Nanobody mutants against a DUF5615 domain-containing protein

The surface this nanobody covers is a patch of loops and helices where charged side chains lie close to exposed hydrophobic ones. It belongs to the target, a DUF5615 domain-containing protein from the Terrabacteria group.

Target sequence: MSRPLLLDEMLSQRIAGQLGERGHDVRCVVTESTLLALPDDQLLAEATRHGRALVTLNIKDFARLDTQYRADGRSHAGIVFVSTKAFPQDSRFVGAVVGALDKLLHEPDRLGPDLVLFLQR

Starting nanobody: QLQLVESGGGLVQAGGSLRLSCTASGSPATMGWFRQGPGKEREFVAYINLVLGRTYYADSVKGRFTISRDNAKNTLYLQMNSLKSEDTAVYYCAADPFPIDDYPDVWGKGTRVTVSS

A model of the two together, with the target as the first chain:
Amino acid sequence: MSRPLLLDEMLSQRIAGQLGERGHDVRCVVTESTLLALPDDQLLAEATRHGRALVTLNIKDFARLDTQYRADGRSHAGIVFVSTKAFPQDSRFVGAVVGALDKLLHEPDRLGPDLVLFLQR
Amino acid sequence: QLQLVESGGGLVQAGGSLRLSCTASGSPATMGWFRQGPGKEREFVAYINLVLGRTYYADSVKGRFTISRDNAKNTLYLQMNSLKSEDTAVYYCAADPFPIDDYPDVWGKGTRVTVSS
Repeated sequence: MSRPLLLDEMLSQRIAGQLGERGHDVRCVVTESTLLALPDDQLLAEATRHGRALVTLNIKDFARLDTQYRADGRSHAGIVFVSTKAFPQDSRFVGAVVGALDKLLHEPDRLGPDLVLFLQR
Repeated sequence: QLQLVESGGGLVQAGGSLRLSCTASGSPATMGWFRQGPGKEREFVAYINLVLGRTYYADSVKGRFTISRDNAKNTLYLQMNSLKSEDTAVYYCAADPFPIDDYPDVWGKGTRVTVSS
């Protein structure tokens, strides 16, 4: 069983759908209006409550939240950063991100509580 | 159906500034801008979550472009500063849903920006 994911609002349900076809449990904010209205801290808390690692392009804000969690002795279920430098936003973006996340999800020690990483191609 | 009308495009010298406008006929939750340059694929430019005010920019425009809104006029703006020749494109307003990795169903006809050297 791979770690369940929550994709932030800038990642489409196409990514979630293709990962689901590969047997992964992936939710996306973009299709859930209640999640779309959550500030970043509440979104991370919601992901954490369901054991979901958060996948996001918003590196600055969630890196800050990870630092605050560490300072407060709080735990999250993991954060995966997607860099547009590593994943240019062109017609290959969805396929590249799906492939990289699928590979990551088959490496159980790479993603989990309090772990933060940049997604690799 | 939600309709989007862009305006404000034109010819501008490199280093100059231009402000694009987009008027929406409804109240989308998310909006943003794409652009398509000559011979290129359409690319993401800027995004705003209108519920929270959160913004995000493509790396190529970060620090030079600012997305903002005027709720009284139901209008989205893209302030473009320090324009470069590579910013030459047709700029499209788009809305709900606005995932930056897919094409939204709702977008305008576009407004042309030409940056001359």

All structures and binding effects here come from computer modelling, not measurement. Numbering is sequential along each chain and follows no antibody scheme.

At the start, target loop residue Glu9 meets binder Tyr47, Asn49 and Arg54, while neighbouring target Met10 lies against binder Tyr47, Tyr56 and Ile100. Binder Thr30, Val51 and Leu52 cover a hydrophobic patch formed by target Leu36, Ala37 and Pro39. The binder's third antigen-binding loop, CDR3, reaches target Ser12 and Arg14. Each mutant is made from, and compared with, the best design so far, called the incumbent.

1. How does binding shift, if at all, with Asp101Phe? It is predicted to shift sharply downward. In CDR3, Asp101 hydrogen-bonds to the side chain and backbone of target Ser12 and rests against target Leu11, Phe93 and Val94. A phenyl ring cannot supply those bonds, but the mutant has no reliable modelled placement, so the cause is uncertain. The starting design remains the incumbent.

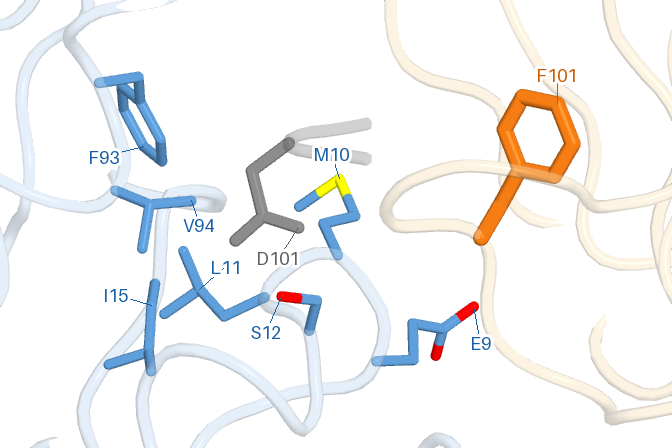
Asp101Phe is laid onto the earlier pose near target Leu11, Ser12, Phe93 and Val94, with the old side chain gray, the new one orange and target residues blue. In every panel, a dashed line is a polar contact in that particular model; the description keeps to bonds found in a majority of the models.

2. Which bin takes Asp101Met: stronger binder, weaker binder or no change? Weaker binder, by prediction. Methionine is more flexible than phenylalanine, but it also removes the carboxylate beside target Ser12. Again the complex is too uncertain to show what the new side chain touches, and Asp101 stays.

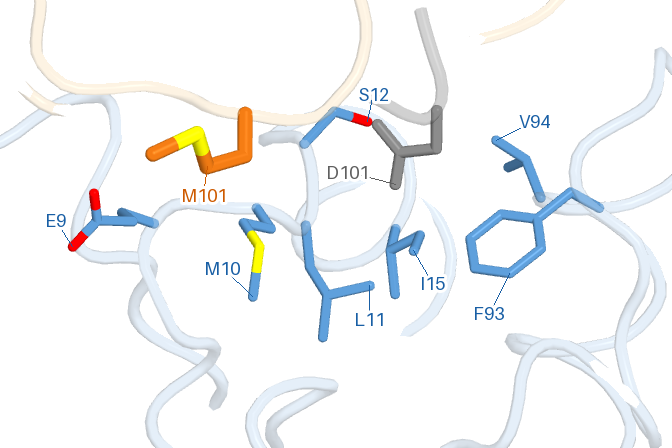
Asp101Met is laid onto the earlier pose near target Ser12, Phe93 and Val94.

3. Does binding to the target drop with Val51Ile? No, predicted binding climbs. Valine, in the binder's CDR2 loop, touches target Ala37, while isoleucine reaches target Leu36 as well. The extra carbon probably covers this hydrophobic stretch of helix more fully while preserving valine's branched shape. Val51Ile is carried forward.

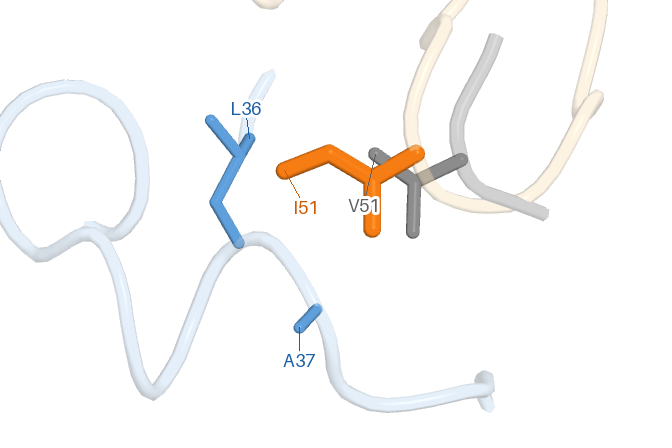
Val51Ile appears beside target Leu36 and Ala37.

4. Does Pro99Met favour binding or disfavour it? It strongly disfavours it in the model. Pro99, in CDR3, lies against target Ser12, whereas the mutant cannot be placed on the target with any certainty. A long side chain may be hard to fit here, though no dependable contacts confirm that. The incumbent stands.

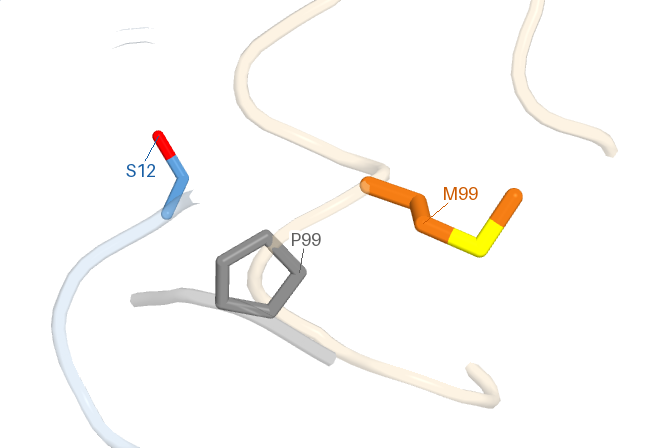
Pro99Met is laid onto the earlier pose beside target Ser12.

5. Gain, loss or no change from Arg54Thr? A large predicted loss. Binder Arg54 forms salt bridges with target Glu9 and Asp40, and the mutant yields no trustworthy arrangement of the two proteins. Threonine is short and neutral, so it presumably leaves these acidic groups without their positive partner. Arg54 is kept.

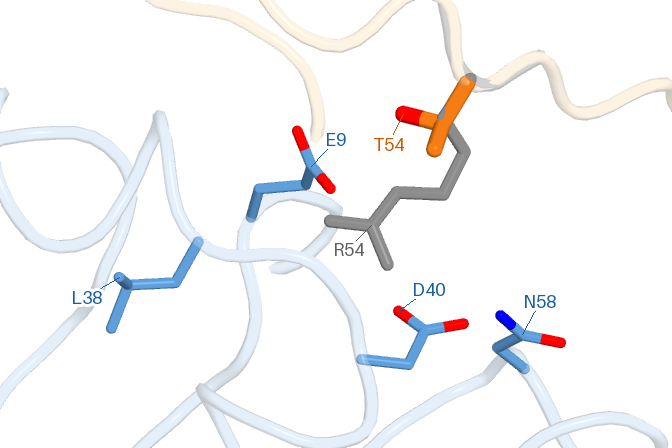
Arg54Thr is laid onto the earlier pose near target Glu9 and Asp40.

6. Which way, if any, does Asp101Ser shift binding? The prediction hardly shifts. Aspartate hydrogen-bonds to target Ser12 and touches target Phe93 and Val94; serine keeps the Phe93 contact and bonds to the backbone of target Met10. Elsewhere, binder Asp102 picks up a hydrogen bond to target Ser12, and binder Asp59 loses its bond to target Thr84. These exchanges may roughly cancel, and the incumbent keeps Asp101.

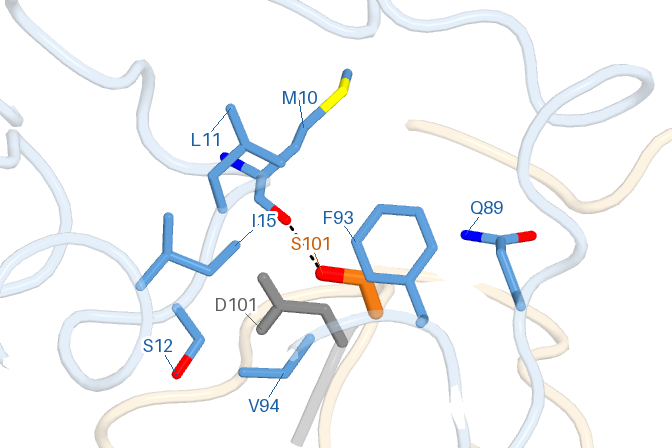
Asp101Ser appears with target Met10, Ser12, Phe93 and Val94.

7. Is Pro104Ala a stronger binder, a weaker binder or no different? A much stronger binder, as computed. Neither proline nor alanine at this late CDR3 position makes lasting contact with the target, so contacts do not explain the result. Removing proline's backbone constraint may let the loop settle more comfortably. Pro104Ala joins Val51Ile in the incumbent.

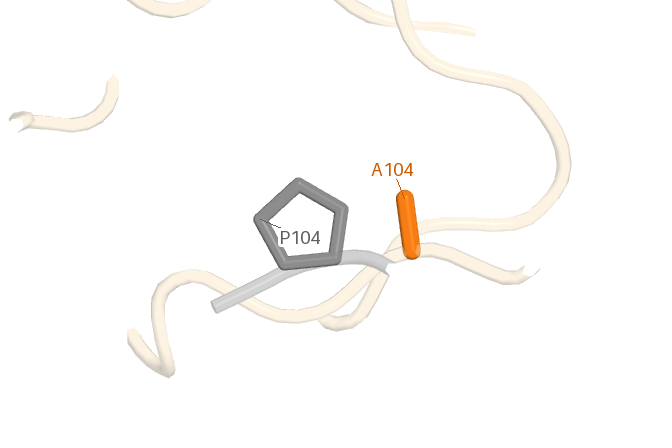
Pro104Ala is shown with no target residue near enough to draw.

8. Does binding drop with Asn49Val? Yes, it is predicted to drop steeply. Binder Asn49 hydrogen-bonds to target Glu9 and to the backbone of target Leu36, linking separate parts of the site. Valine's side chain can do neither, which is the likely problem, although the mutant's position on the target is unresolved. Asn49 stays.

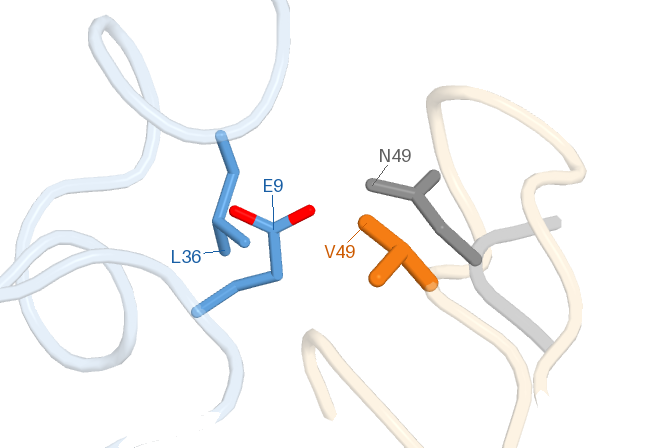
Asn49Val appears with target Glu9 and Leu36.

9. Is binding favoured or disfavoured by Leu52Tyr? Heavily disfavoured, according to the prediction. Leucine, in CDR2, lies across target Ala37 and Pro39, while tyrosine touches only Pro39. A long, flat aromatic side chain seems to suit this patch less well than a compact aliphatic one. The incumbent is unchanged.

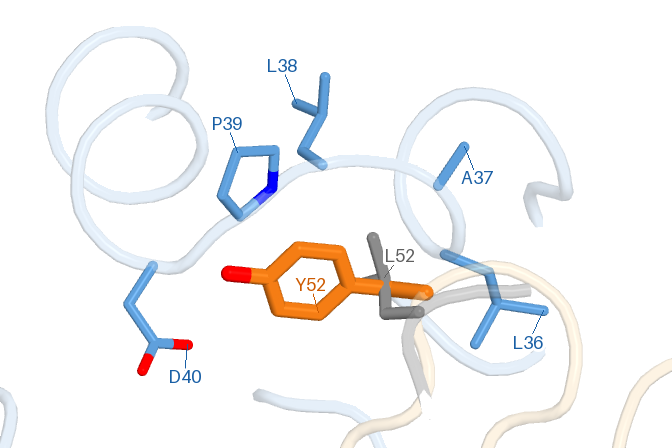
Leu52Tyr appears beside the target segment from Leu36 to Asp40.

10. Does Pro99Ala bring a gain, a loss or no change? A predicted gain. In the incumbent, Pro99 touches target Met10; alanine instead meets target Val30, in a helix. Binder Phe98 gains contact with target Met10, and binder Phe44 settles against target Gln89, forming a hydrogen bond between their backbones. Meanwhile binder Leu52, Phe98 and Ile100 lose their packing against target Pro39, Gln13 and Gln89, respectively. The benefit may therefore come from a wider rearrangement that a small, less constrained residue allows. Pro99Ala is carried forward.

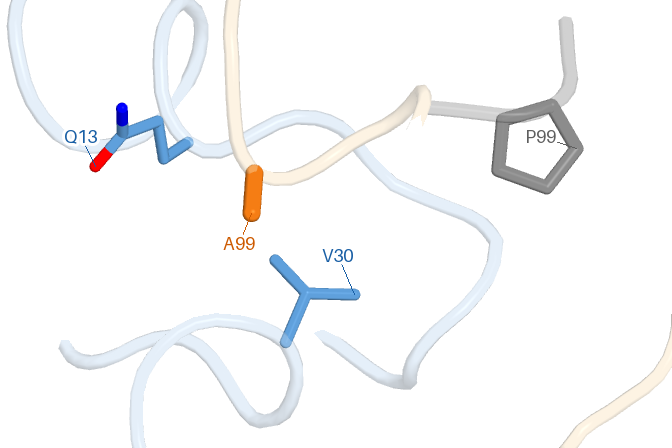
Pro99Ala appears near target Gln13 and Val30, with the old binder laid onto the new pose.

11. How does binding move, if at all, with Leu52Trp? Modelled binding moves far downward. Leucine now touches only target Ala37, whereas tryptophan spreads over target Ala37, Leu38 and Pro39 and hydrogen-bonds to the Ala37 backbone. These added contacts do not account for the decline. As with tyrosine, a bulky ring may be awkward to accommodate, and Leu52 stays.

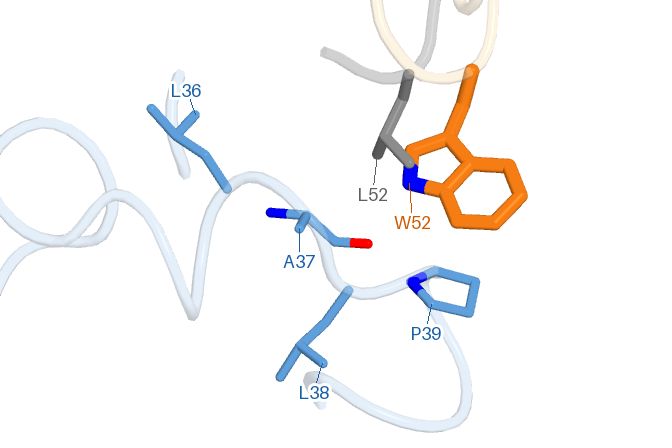
Leu52Trp appears with target Leu36, Ala37, Leu38 and Pro39.

12. Where does Tyr56His belong: stronger binder, weaker binder or no change? It is predicted to be a far weaker binder. Binder Tyr56 rests against target Glu9, Met10 and Asn58, but histidine retains only Met10. The backbone bond between binder Phe44 and target Gln89 also disappears. The smaller, more polar ring probably covers these target loops less well, and Tyr56 is retained.

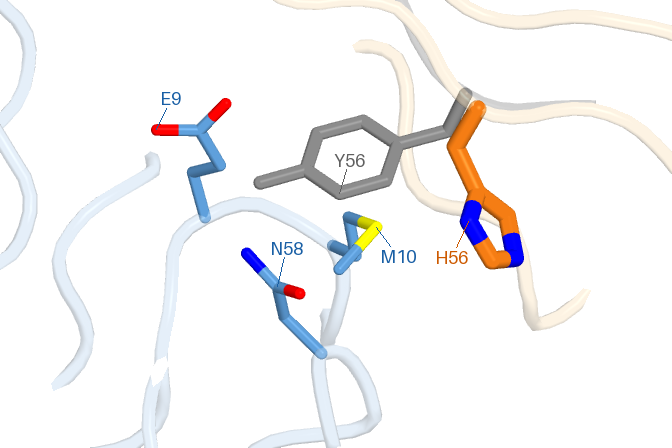
Tyr56His appears with target Glu9, Met10 and Asn58.

13. Does Asp101Glu make binding fall? Yes, computed binding falls a long way. In the present incumbent, Asp101 only grazes target Gln13 and Arg14. Glutamate makes hydrogen bonds with target Ser12 and Arg14 and touches target Val94. However, binder Ile100 replaces binder Phe98 against target Met10, and the backbone bonds from binder Phe44 to target Gln89 and from Phe98 to target Gln13 are lost. The longer side chain may win its own contacts at the expense of the loop's overall fit. Asp101 stays.

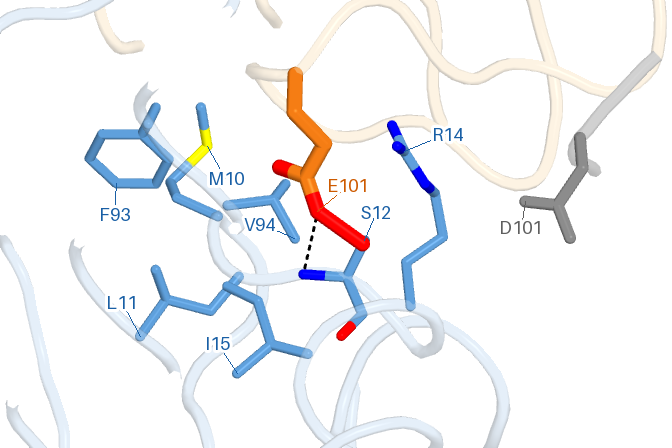
Asp101Glu appears near target Ser12, Arg14 and Val94, with the old binder laid onto the new pose.

14. Does Ala99Asn favour binding or work against it? Neither, it seems from the prediction. Asparagine keeps alanine's contact with target Val30, adds a hydrogen bond to that residue's backbone and reaches target Thr31. The cost of stripping water from the amide may offset these additions. The incumbent keeps Ala99.

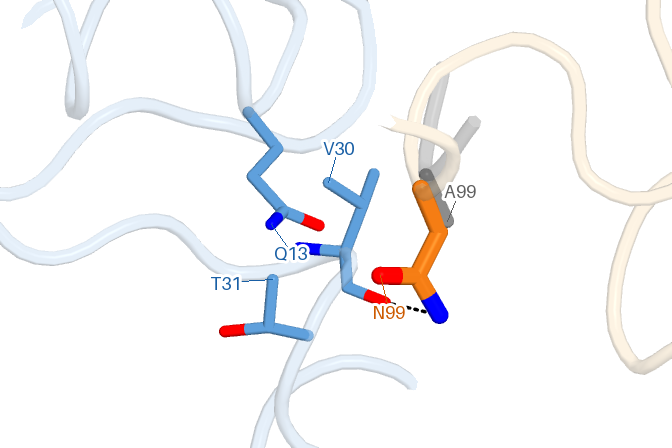
Ala99Asn appears with target Gln13, Val30 and Thr31.

15. Gain, loss or no change from Phe98Asn? A heavy loss in predicted binding. Phe98, in CDR3, lies against target Met10, Ser12 and Val30, and its backbone bonds to that of target Gln13. Asparagine merely brushes target Ser12, Gln13 and Val30. A small polar group apparently cannot replace the ring's broad hydrophobic surface, so Phe98 remains.

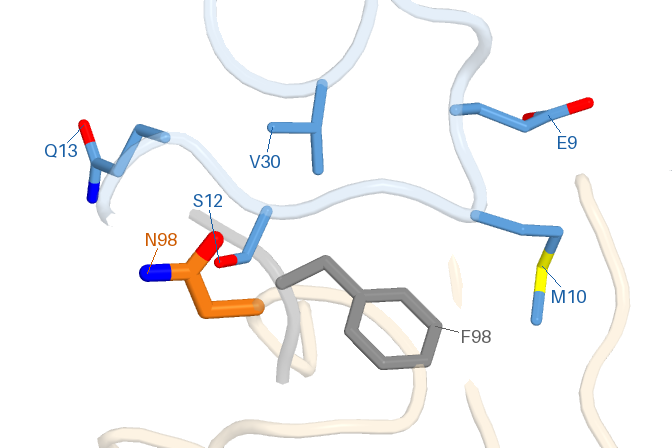
Phe98Asn appears with target Met10, Ser12, Gln13 and Val30.

16. How does binding shift, if at all, when Asp101Ser is made in the current incumbent? It is predicted to shift steeply downward. Aspartate skims target Gln13 and Arg14, serine skims only Arg14, and binder Phe98 loses its packing against target Ser12 and Val30. The same mutation was about neutral before Pro104Ala and Pro99Ala, which suggests that Asp101 now helps support the rearranged loop. The mutation is not kept.

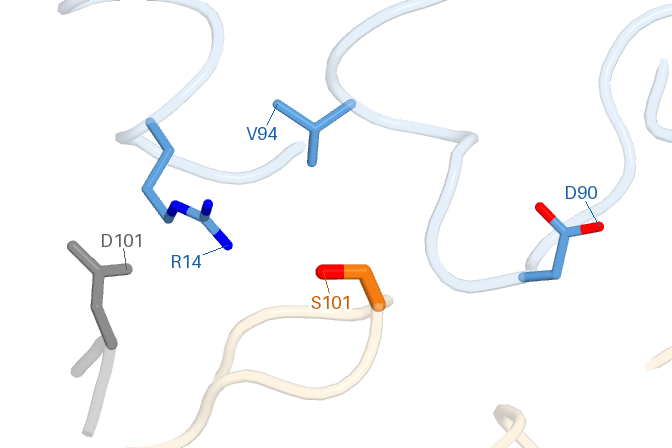
Asp101Ser appears near target Arg14, Asp90 and Val94, with the old binder laid onto the new pose.

17. Stronger binder, weaker binder or no change: which describes Asp101Asn? A much weaker binder, in the model. Asparagine trades aspartate's faint contacts with target Gln13 and Arg14 for contact with target Phe93. The side chains are close in size, so the lost charge may matter, although glutamate shows that charge alone is not enough. The incumbent stands.

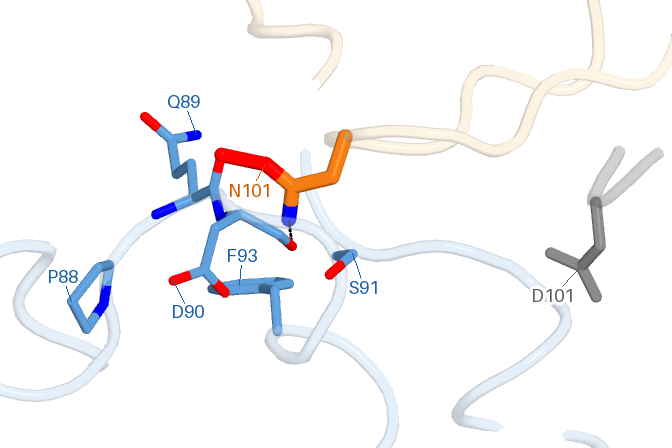
Asp101Asn appears near target Gln89, Asp90 and Phe93, with the old binder laid onto the new pose.

18. Does Asp101Leu favour binding or disfavour it? It is predicted to disfavour it. Leucine leaves target Gln13 and Arg14 for target Phe93. Binder Tyr56 gains a hydrogen bond to target Asn58, and binder Asp102 gains a salt bridge with target Arg14 and contact with target Ser91. Against that, binder Tyr47 and Asn49 lose packing with target Met10 and Glu9, respectively, and binder Asp59 loses its bond to target Thr84. The losses seem to outweigh the gains, and Asp101 is kept.

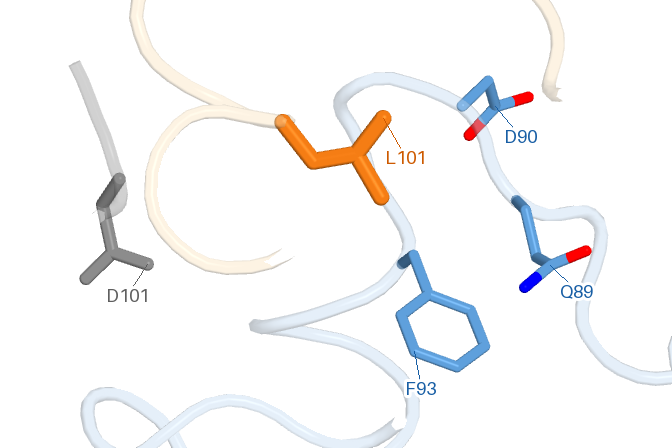
Asp101Leu appears near target Gln89, Asp90 and Phe93, with the old binder laid onto the new pose.

The best design in the series is Val51Ile + Pro99Ala + Pro104Ala. Its predicted binding is far better than that of the starting design, and its interface is modelled with confidence.

Final nanobody: QLQLVESGGGLVQAGGSLRLSCTASGSPATMGWFRQGPGKEREFVAYINLILGRTYYADSVKGRFTISRDNAKNTLYLQMNSLKSEDTAVYYCAADPFAIDDYADVWGKGTRVTVSS

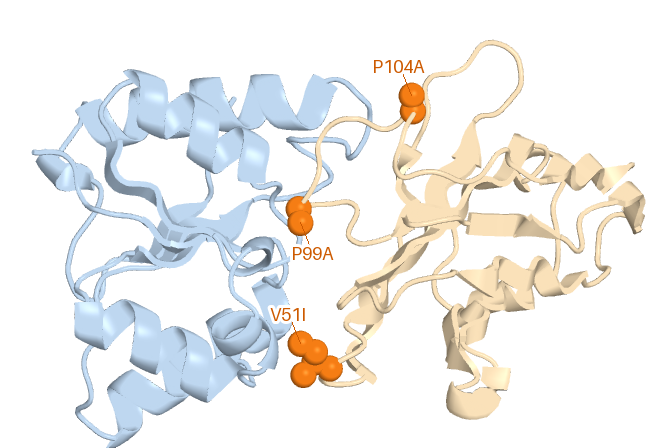
The whole final complex shows the target in pale blue and the binder in pale orange, with the side chains of binder Ile51, Ala99 and Ala104 as orange spheres.

The predictions favour a binder that surrounds target Glu9 with polar partners: hydrogen bonds from binder Tyr47 and Asn49, and a long, positive side chain at binder position 54 that also reaches target Asp40. Around target Met10 they favour aromatic rings, particularly binder Tyr56 and Phe98. Binder Thr30, Glu41, Phe44, Tyr47 and Asp59 also contact the target, but no mutant tests their importance.

Over target Leu36 and Ala37, the preference is for branched aliphatic side chains, with isoleucine at binder position 51 and leucine at 52. In CDR3, alanine is favoured over proline at 99 and 104, and asparagine is tolerated at 99. No replacement tried improves on binder Asp101, despite its slight contact with the target in the final design.

The changes to avoid, by these predictions, are large aromatics at binder position 52, methionine at 99, smaller polar residues at 56 or 98, and removal of the hydrogen bonding at 49 or the charge at 54. Extra contacts at a mutated residue are a poor guide unless the rest of the interface still fits.